A Helical Minibinder Against a Flavobacterial SOUL Heme-Binding Protein

The starting design was a helical minibinder of 86 residues, seated with its second and third helices against a SOUL heme-binding protein from Flavobacteriales. All structures and binding effects described here were predicted by computation, and none was measured.

Target sequence: MNKKSLLRIFLVLLTTTSIVMAQTETQPYEVVKNIADCEIRHYPPIMMAKYQSKNPGGGFGKLFNYISGGNSTNTKIAMTTPVHIKKSQSENSMAFVLPKKFNINNAPRPNDLNLEVFEGESGYFAAIQYSGFTNESKERSYTLQLQKMLKDAEINVSGEPVILVYDGPYNFINRRNEVLIPIFYNSPLNNE

Starting binder sequence: SPDYEDVKKLVKKAIRIVKRLAKKYGADEEELVNAIEEYAEDNKEAIKKNPARGWENFVKFFALMLRIMGGFTEDEVEEIIAELLA

In silico complex, binder last:
């Protein structure tokens, strides 16, 4: 058996582990309205694990440790998509969405006291989707575009922009990234 | 069996690969490099204690980071991991 065959066997074993994780649950939402290239969405409550860091890209390893068994029950938690990234002048945060089966009562506590596990509140968000690998230039550009749409539609923002980064295996034609902005929104359905 | 120095070499190689890929595809080099460096620093003592486990865990971390944070496809991740371990 040659070295190439042994490497393929090893990579198959590694990808078998990745295949278990490749069936990645997506954070649910409802599209309430389409405005230009943007969506107005309602997100239901969902459990999240968050880490605040001052470094760009900080927290992924800490969140990885949490879902890999670094928690009160030593439980492996399935990875989901997207990852939530907030950026500010002095602080960044990264959040993983927990699988929908978790709630405030059954989500394991993190061993890392700097990790926050909480139920994200339901709310309305405006979203703009873009493709390709994300970077700071694209993130800024699409944030400005989304903010302009909200201003033109006279929709008031209620918080800071969030970057959503989706995993790559499911959409090889279009790598999916989004800017989300929380908004104050009176849905016609809610007023009926 | 890998020792701690072998794991450090693996981490350095992963950083070189990620820098090349970020430049090639226009991805955020700083974010990807910082994620790797943070993981290596956070797990430094655990890796020293059990370098063979540390090696395996780093490869798993790196593969997941590439898929989830990096947006690489499954086939791309397989190729990148093959390069890392070559």
């Amino acid at each position: 058996m040659n070295k190439k065959s042994l490497l393929r066997i090893f990579l198959v074993l590694l990808t078998t582990t990745s295949i278990v994780m490749a069936q990645t649950e997506t954070q649910p939402y409802e599209v309430v309205k389409n405005i230009a290239d943007c969506e107005i969405r309602h997100y239901p409550p969902i459990m999240m694990a968050k880490y605040q860091s001052k470094n760009p890209g900080g927290g992924f390893g800490k969140l990885f440790n949490y879902i890999s068994g670094g928690n009160s029950t030593n439980t492996k938690i399935a990875m989901t998509t997207p990852v939530h990234i907030k950026k500010s002048q002095s602080e960044n945060s990264m959040a993983f969405v927990l699988p929908k089966k978790f709630n405030i009562n059954n989500a394991p506590r993190p061993n890392d006291l700097n990790l926050e596990v909480f139920e994200g509140e339901s709310g309305y968000f405006a979203a703009i989707q873009y493709s390709g690998f994300t970077n700071e230039s694209k993130e800024r550009s699409y944030t400005l575009q989304l903010q302009k749409m909200l201003k033109d539609a006279e929709i008031n923002v209620s918080g800071e922009p969030v970057i959503l980064v989706y995993d790559g295996p499911y959409n090889f034609i279009n790598r999916r990234n989004e800017v989300l902005i929380p908004i104050f929104y009176n849905s016609p359905l809610n007023n009926e | 069996s890998p020792d701690y120095e072998d794991v450090k070499k693996l981490v350095k190689k992963a950083i070189r690969i990620v820098k090349r890929l970020a430049k090639k595809y226009g991805a955020d080099e700083e974010e990807l490099v910082n994620a790797i460096e943070e993981y290596a620093e956070d797990n430094k003592e655990a890796i020293k204690k059990n370098p063979a486990r540390g090696w395996e865990n780093f490869v798993k971390f790196f593969a997941l980071m590439l898929r989830i944070m990096g947006g690489f496809t499954e086939d791309e991740v397989e190729e990148i991991i093959a390069e890392l371990l070559a």

The binder's third helix laid F61, L64, M65, I68 and M69 across a hydrophobic surface that included target F60, F64, M79, V83 and M94. Its second helix ran beside the target's glycine-rich loop, P56 to G59. Binder Y25, A27 and F72 gathered around target F133, while binder D42 and E76 formed salt bridges with target K62 and R175, respectively. Each design was made from, and compared with, the best one so far, called the template.

The first design carried E30H/K60Y. In the second helix, E30 had rested on target P56, and in the third, K60 had just grazed target F64. Set against the template, the variant was predicted to bind far worse, and both swaps were dropped. H30 found no lasting partner, and Y60 still only grazed target F64. The lost proline contact may have contributed, but the contacts did not explain so large a fall.

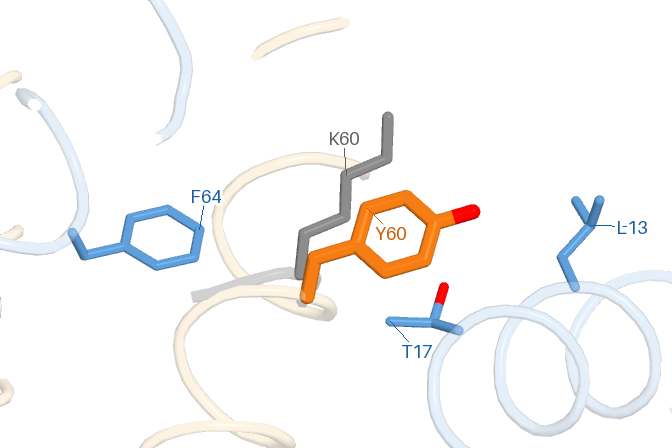
K60Y is shown with target L13, T17 and F64, with the old side chain in gray, the new one in orange and the target's residues in blue. Dashes in these pictures mark polar contacts in a single prediction; a bond that most other predictions lack is treated as absent in the text.

N57M replaced a third-helix asparagine that had no settled contact with the target. Predicted binding improved, and this design became the template. M57 lay against target F64, and the binder shifted its seating. The longer, nonpolar side chain probably reached an aromatic surface that asparagine could not use.

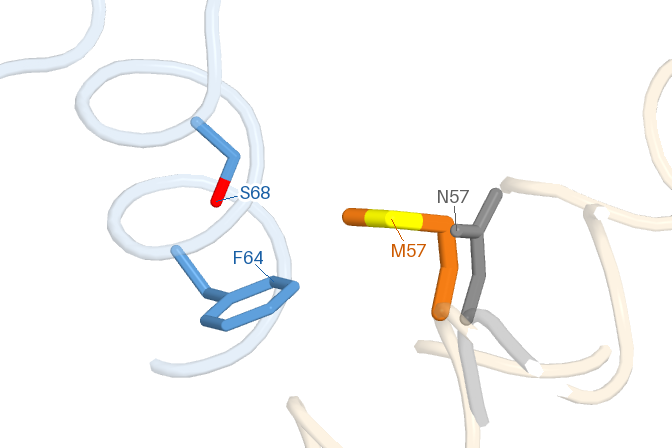
N57M is shown with target F64 and S68.

E31Y/T73I altered a second-helix glutamate that touched target P56 and G57 and paired with target K87, along with a loop threonine that touched target F172. The variant's modelled binding paralleled that of the template, which was retained. Y31 lay against the same partners without the salt bridge, I73 only brushed target N171, and binder E30 left target P56. Gains and losses may have cancelled.

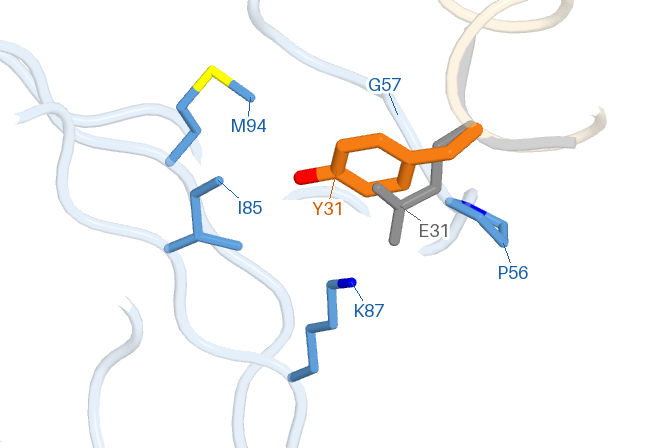
E31Y is shown with target P56, G57, I85, K87 and M94.

E31F/M69L changed the same glutamate and a third-helix methionine that touched target G57, F60 and M94. Compared with the template, its computed binding was superior, and both swaps were carried forward. F31 covered target P56, G57 and K87 and extended to I85 and M94, while binder L69 stayed on target F60 and M94. The binder shifted, gaining a salt bridge from D28 to target K87 and hydrogen bonds from the G26 backbone to target N135 and from R67 to target T24. Phenylalanine may have suited the nonpolar strand residues better than glutamate or the hydroxyl-bearing tyrosine, although its effect could not be separated from that of M69L.

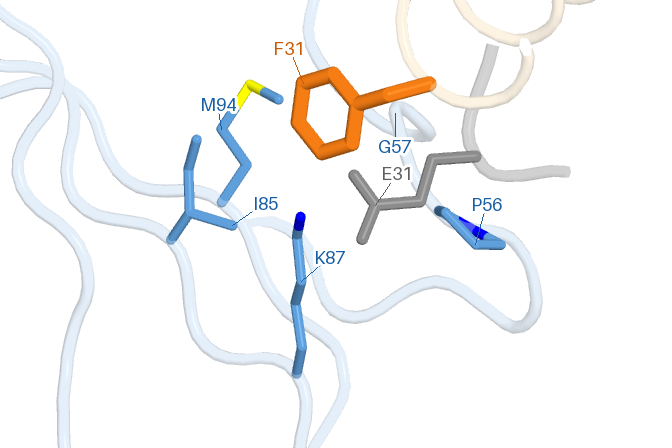
E31F is shown with target P56, G57, I85, K87 and M94.

F61Y/E78L involved a third-helix ring seated on target F60, G61 and F64, and a fourth-helix glutamate with no regular partner. Predicted binding was essentially unaffected, and the template stood. Y61 added a hydrogen bond to the backbone of target G61, and L78 met target T17 and V20. However, binder L64 lost target F60, and binder R67 exchanged its bond to target T24 for bonds to the backbone of I19 and A22. The interface seemed to have traded one set of contacts for another.

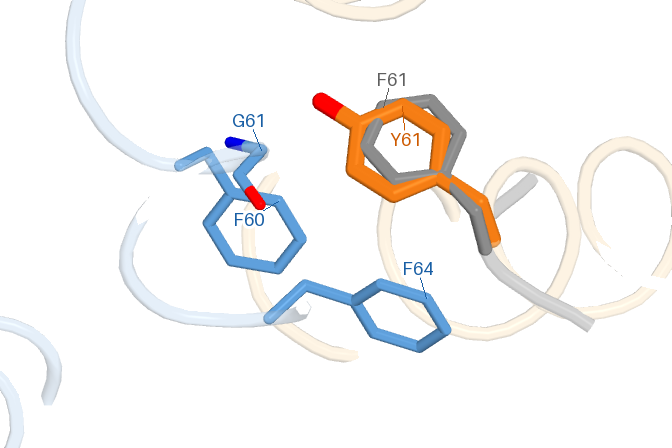
F61Y is shown with target F60, G61 and F64.

D42N removed the charge from a second-helix aspartate paired with target K62. The variant's expected binding matched the template's, and the swap was not kept. N42 still leaned on the lysine, suggesting that the salt bridge was worth little, as is common where water competes for both charges.

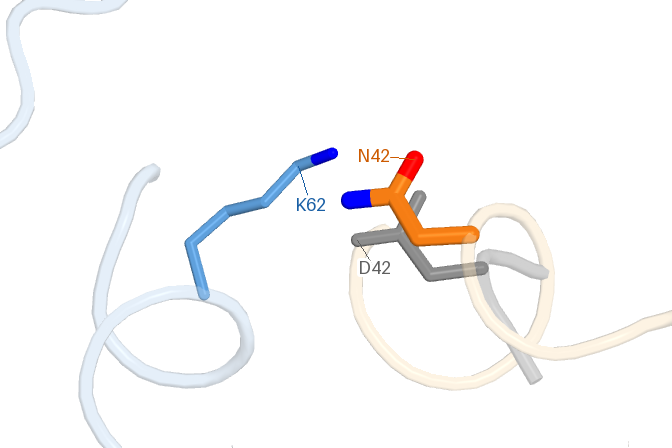
D42N is shown with target K62.

A27L/I68T enlarged a loop alanine beside target F133 and shortened a third-helix isoleucine lying on target F60 and M79. Against the template, the variant was predicted to bind better, and it became the new template. L27 remained on target F133, T68 kept only target M79, and binder D28 gained contacts with target N135 and E136, including a hydrogen bond to the E136 backbone. The leucine may have covered the aromatic ring more fully and settled the loop, but neither swap was made alone.

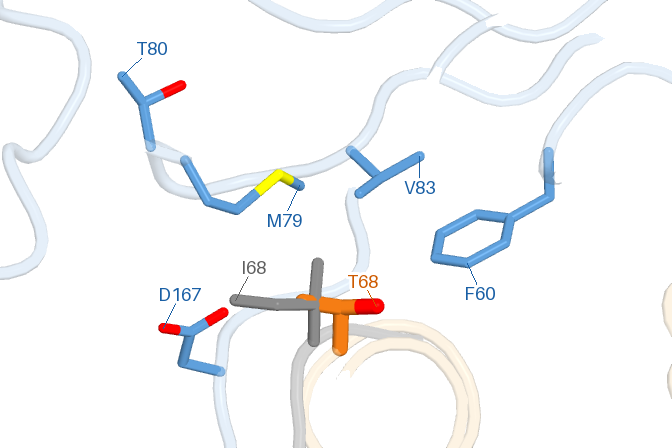
I68T is shown with target F60, M79, T80, V83 and D167.

G70A/T73N changed the glycine ending the third helix, which skimmed target F133, and the loop threonine, which now rested on target P169. Modelled binding hardly moved, and the template was kept. A70 was as marginal as the glycine, N73 lightly touched target G168 and R175, and binder R67 lost its backbone hydrogen bond with target G168. This turn apparently depended little on either side chain.

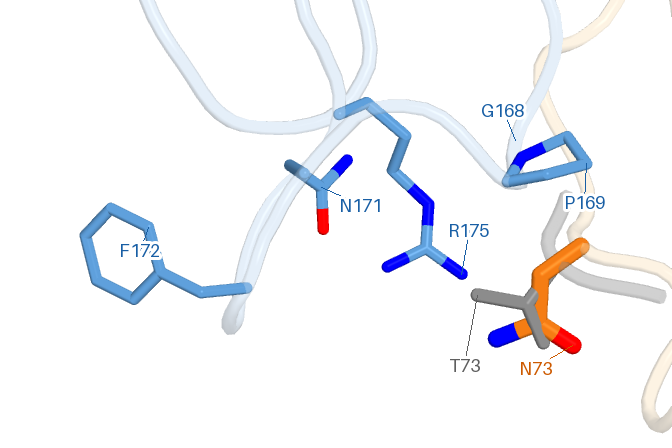
T73N is shown with target G168, P169, N171, F172 and R175.

E38V/L64K altered both main contact helices. E38 had lain along target G58 and hydrogen-bonded to the backbone of G59, while binder L64 had sat among target F60, F64 and M79. The variant's predicted binding fell far short of the template's, and it was discarded. No reliable arrangement of the complex emerged, so new contacts could not be assigned. A likely cause was the cost of burying a charged lysine in a hydrophobic patch, though the valine may have shared the blame.

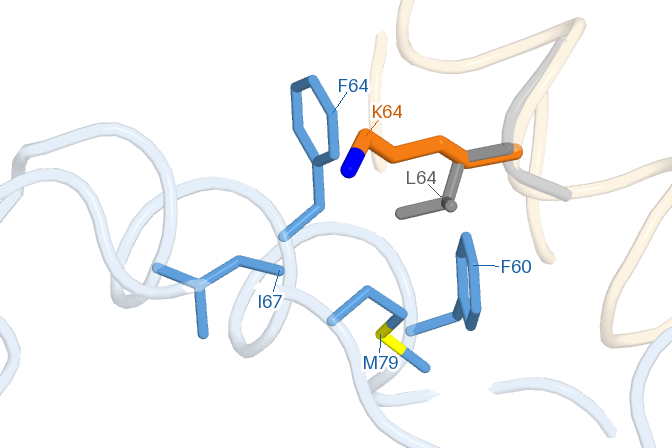
L64K is shown with target F60, F64, I67 and M79, with the variant laid onto the template's pose.

G26D/M65L replaced a loop glycine whose backbone bonded to target N135 and a third-helix methionine on target F60. In computed binding, the variant was indistinguishable from the template, which stayed. D26 kept the backbone bond and added a side-chain hydrogen bond to target N135, and L65 remained on target F60. Leucine seemed an adequate substitute, and the extra bond may only have repaid the cost of displacing water.

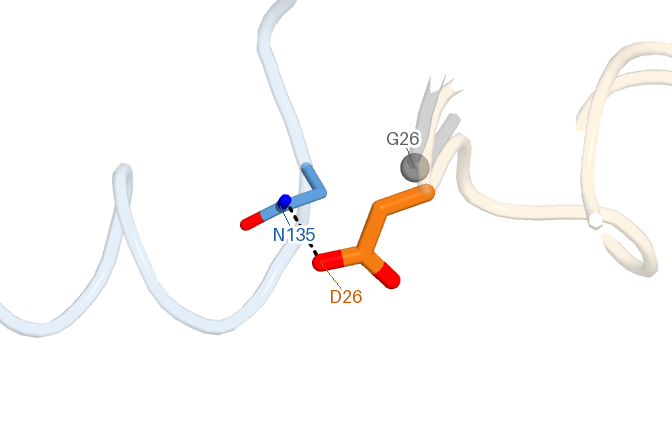
G26D is shown with target N135.

D42Q put a longer, neutral amide in place of the aspartate paired with target K62. Predicted binding was about the same, and the template was unchanged. Q42 lay against the lysine, and binder R67 picked up target G168 and Y170. As with asparagine, the charge appeared dispensable.

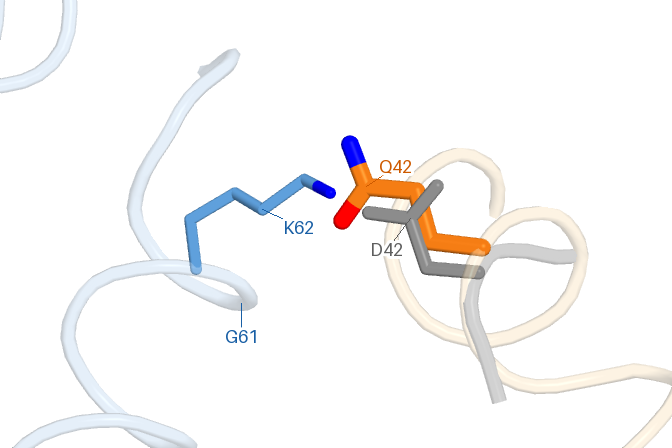
D42Q is shown with target G61 and K62.

N43T changed a second-helix asparagine that hydrogen-bonded to target N65. The variant's modelled binding ran level with the template's, and the swap was left behind. T43 had no persistent contact, so the original bond had probably contributed little.

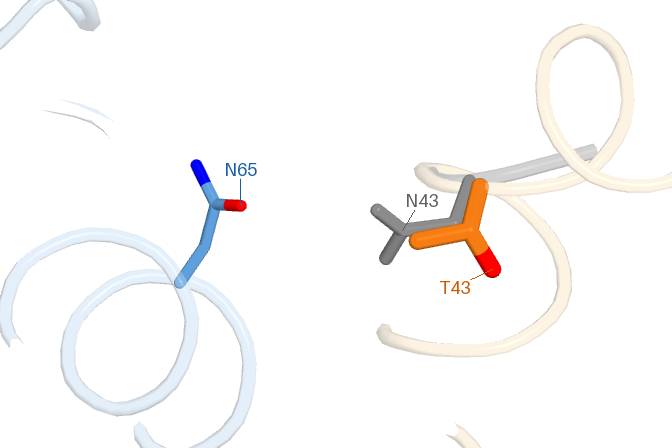
N43T is shown with target N65.

E38S shortened the glutamate that lay along target G58 and bonded to the backbone of G59. Set beside the template, the variant was predicted to bind about equally well, and it was not adopted. S38 kept the contact with target G58 but lost the hydrogen bond. This tolerance pointed toward L64K as the main trouble in E38V/L64K, although branched valine need not behave like serine.

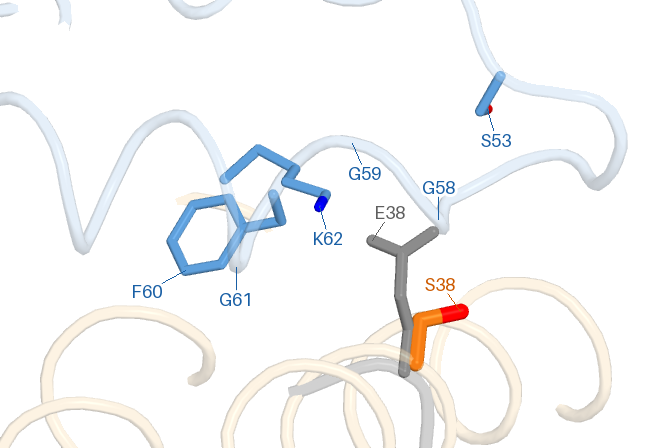
E38S is shown with target S53, G58, G59, F60, G61 and K62.

N34Y/D42W brought large rings to the second helix, where N34 had bonded to the backbone of target P56 and D42 had paired with target K62. Expected binding was little changed, and the template remained. Y34 hydrogen-bonded to target N55 and lay over G57 and G58, while binder W42 spread across target Y51, G59 and K62. Contacts also changed at binder K60, R67 and L85. The broader coverage brought no clear benefit, perhaps because this polar, glycine-rich edge offered the rings little shelter.

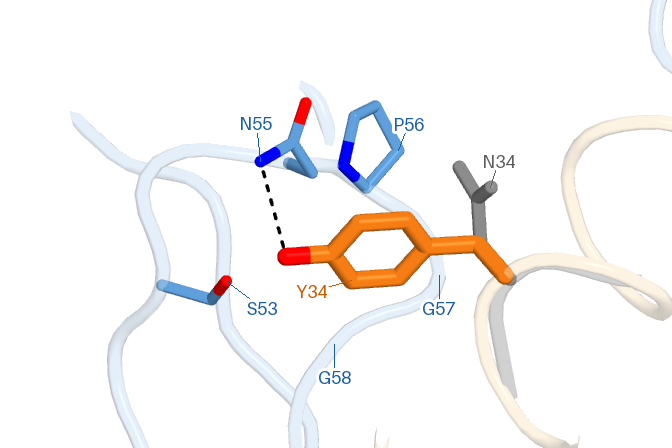
N34Y is shown with target S53, N55, P56, G57 and G58.

F61L/L64F exchanged a ring and a leucine within the third helix. Both had touched target F60 and F64, with the ring also on target G61 and the leucine on target M79. The variant's computed binding paralleled the template's, and the exchange was not kept. Binder L61 gave up target G61, while the new binder F64 kept the leucine's partners and reached target I67 and F96. Nearby, binder A35 gained target F60 and binder K60 left target F64. The patch seemed to accept hydrophobic bulk in either arrangement.

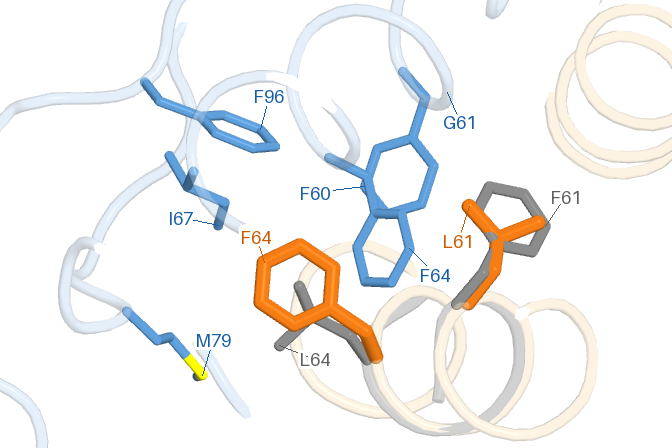
L64F and F61L are shown with target F60, G61, F64, I67, M79 and F96.

G26D/T68I again replaced the glycine bonded to target N135 and restored isoleucine where threonine touched target M79. Weighed against the template, its predicted binding was indistinguishable, so the template held. D26 made its extra bond to target N135, and I68 touched target F60, M79, V83 and D167. Since either residue seemed to serve at binder position 68, A27L was the likelier source of the gain from A27L/I68T, although the accompanying G26D left this uncertain.

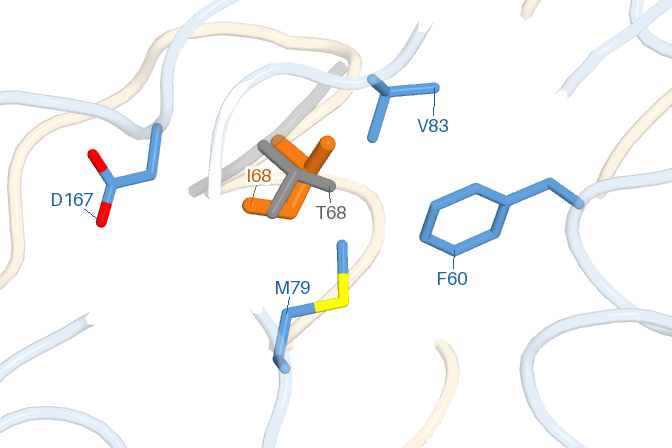
T68I is shown with target F60, M79, V83 and D167.

D28N neutralized a loop aspartate that paired with target K87, touched target N135 and E136, and bonded to the E136 backbone, all close to the negative charges of target E136 and E139. Modelled binding was largely unaffected, and the swap was set aside. N28 touched and hydrogen-bonded to target E136. Relief from repulsion may have balanced the lost salt bridge.

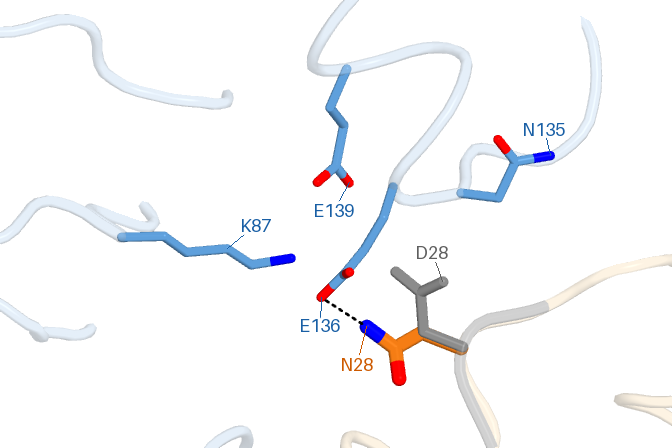
D28N is shown with target K87, N135, E136 and E139.

D28S/A35E changed that same aspartate and a second-helix alanine that scarcely reached target G57 and F60. The variant's predicted binding was on a par with the template's, and neither swap was kept. S28 bonded to target E136, and E35 bonded to the backbone of target G58, G59 and F60. Binder F31 and N34 both lost their hold on target P56, so the new grip on the loop may have come at the expense of the old one.

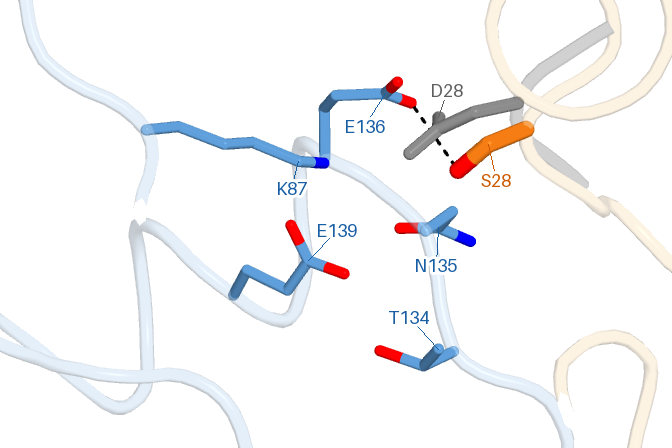
D28S is shown with target K87, T134, N135, E136 and E139.

The best design overall was the template carrying A27L/E31F/N57M/I68T/M69L. It was predicted to bind far better than the starting design, and its interface was modelled with confidence.

Final binder sequence: SPDYEDVKKLVKKAIRIVKRLAKKYGLDEEFLVNAIEEYAEDNKEAIKKNPARGWEMFVKFFALMLRTLGGFTEDEVEEIIAELLA

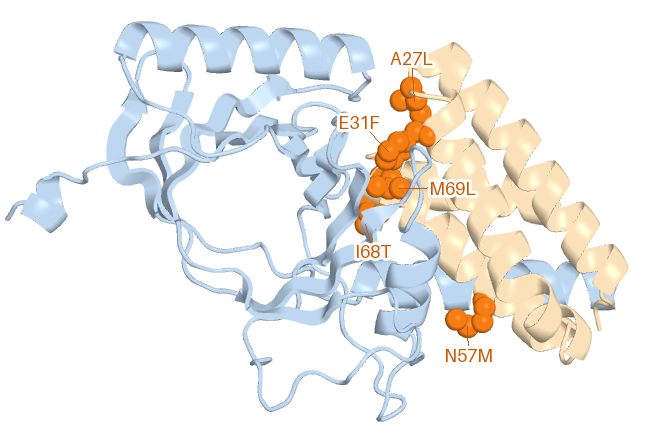
The whole final complex is shown with the target in pale blue, the binder in pale orange and the side chains that differ from the start as orange spheres.

Taken together, the predictions favored nonpolar coverage of the target's hydrophobic surfaces. The central patch around target F60, F64 and M79 was served by methionine at binder position 57, the only swap to improve predicted binding alone, and by sizeable hydrophobic residues at 61, 64, 65 and 69, with some freedom of shape. Binder F31 with L69 was favored against the target strands bearing I85 and M94. Binder L27, introduced with T68, joined Y25 and F72 around target F133, while position 68 appeared to accept threonine or isoleucine.

The polar rim was more permissive. Binder positions 28, 38, 42 and 43 each gave up a salt bridge or hydrogen bond at little predicted cost, and designs adding hydrogen bonds or large rings along that rim gained nothing clear. The combinations to avoid were E30H/K60Y, for reasons that remained unclear, and E38V/L64K, whose likeliest lesson was to keep charge out of the hydrophobic center.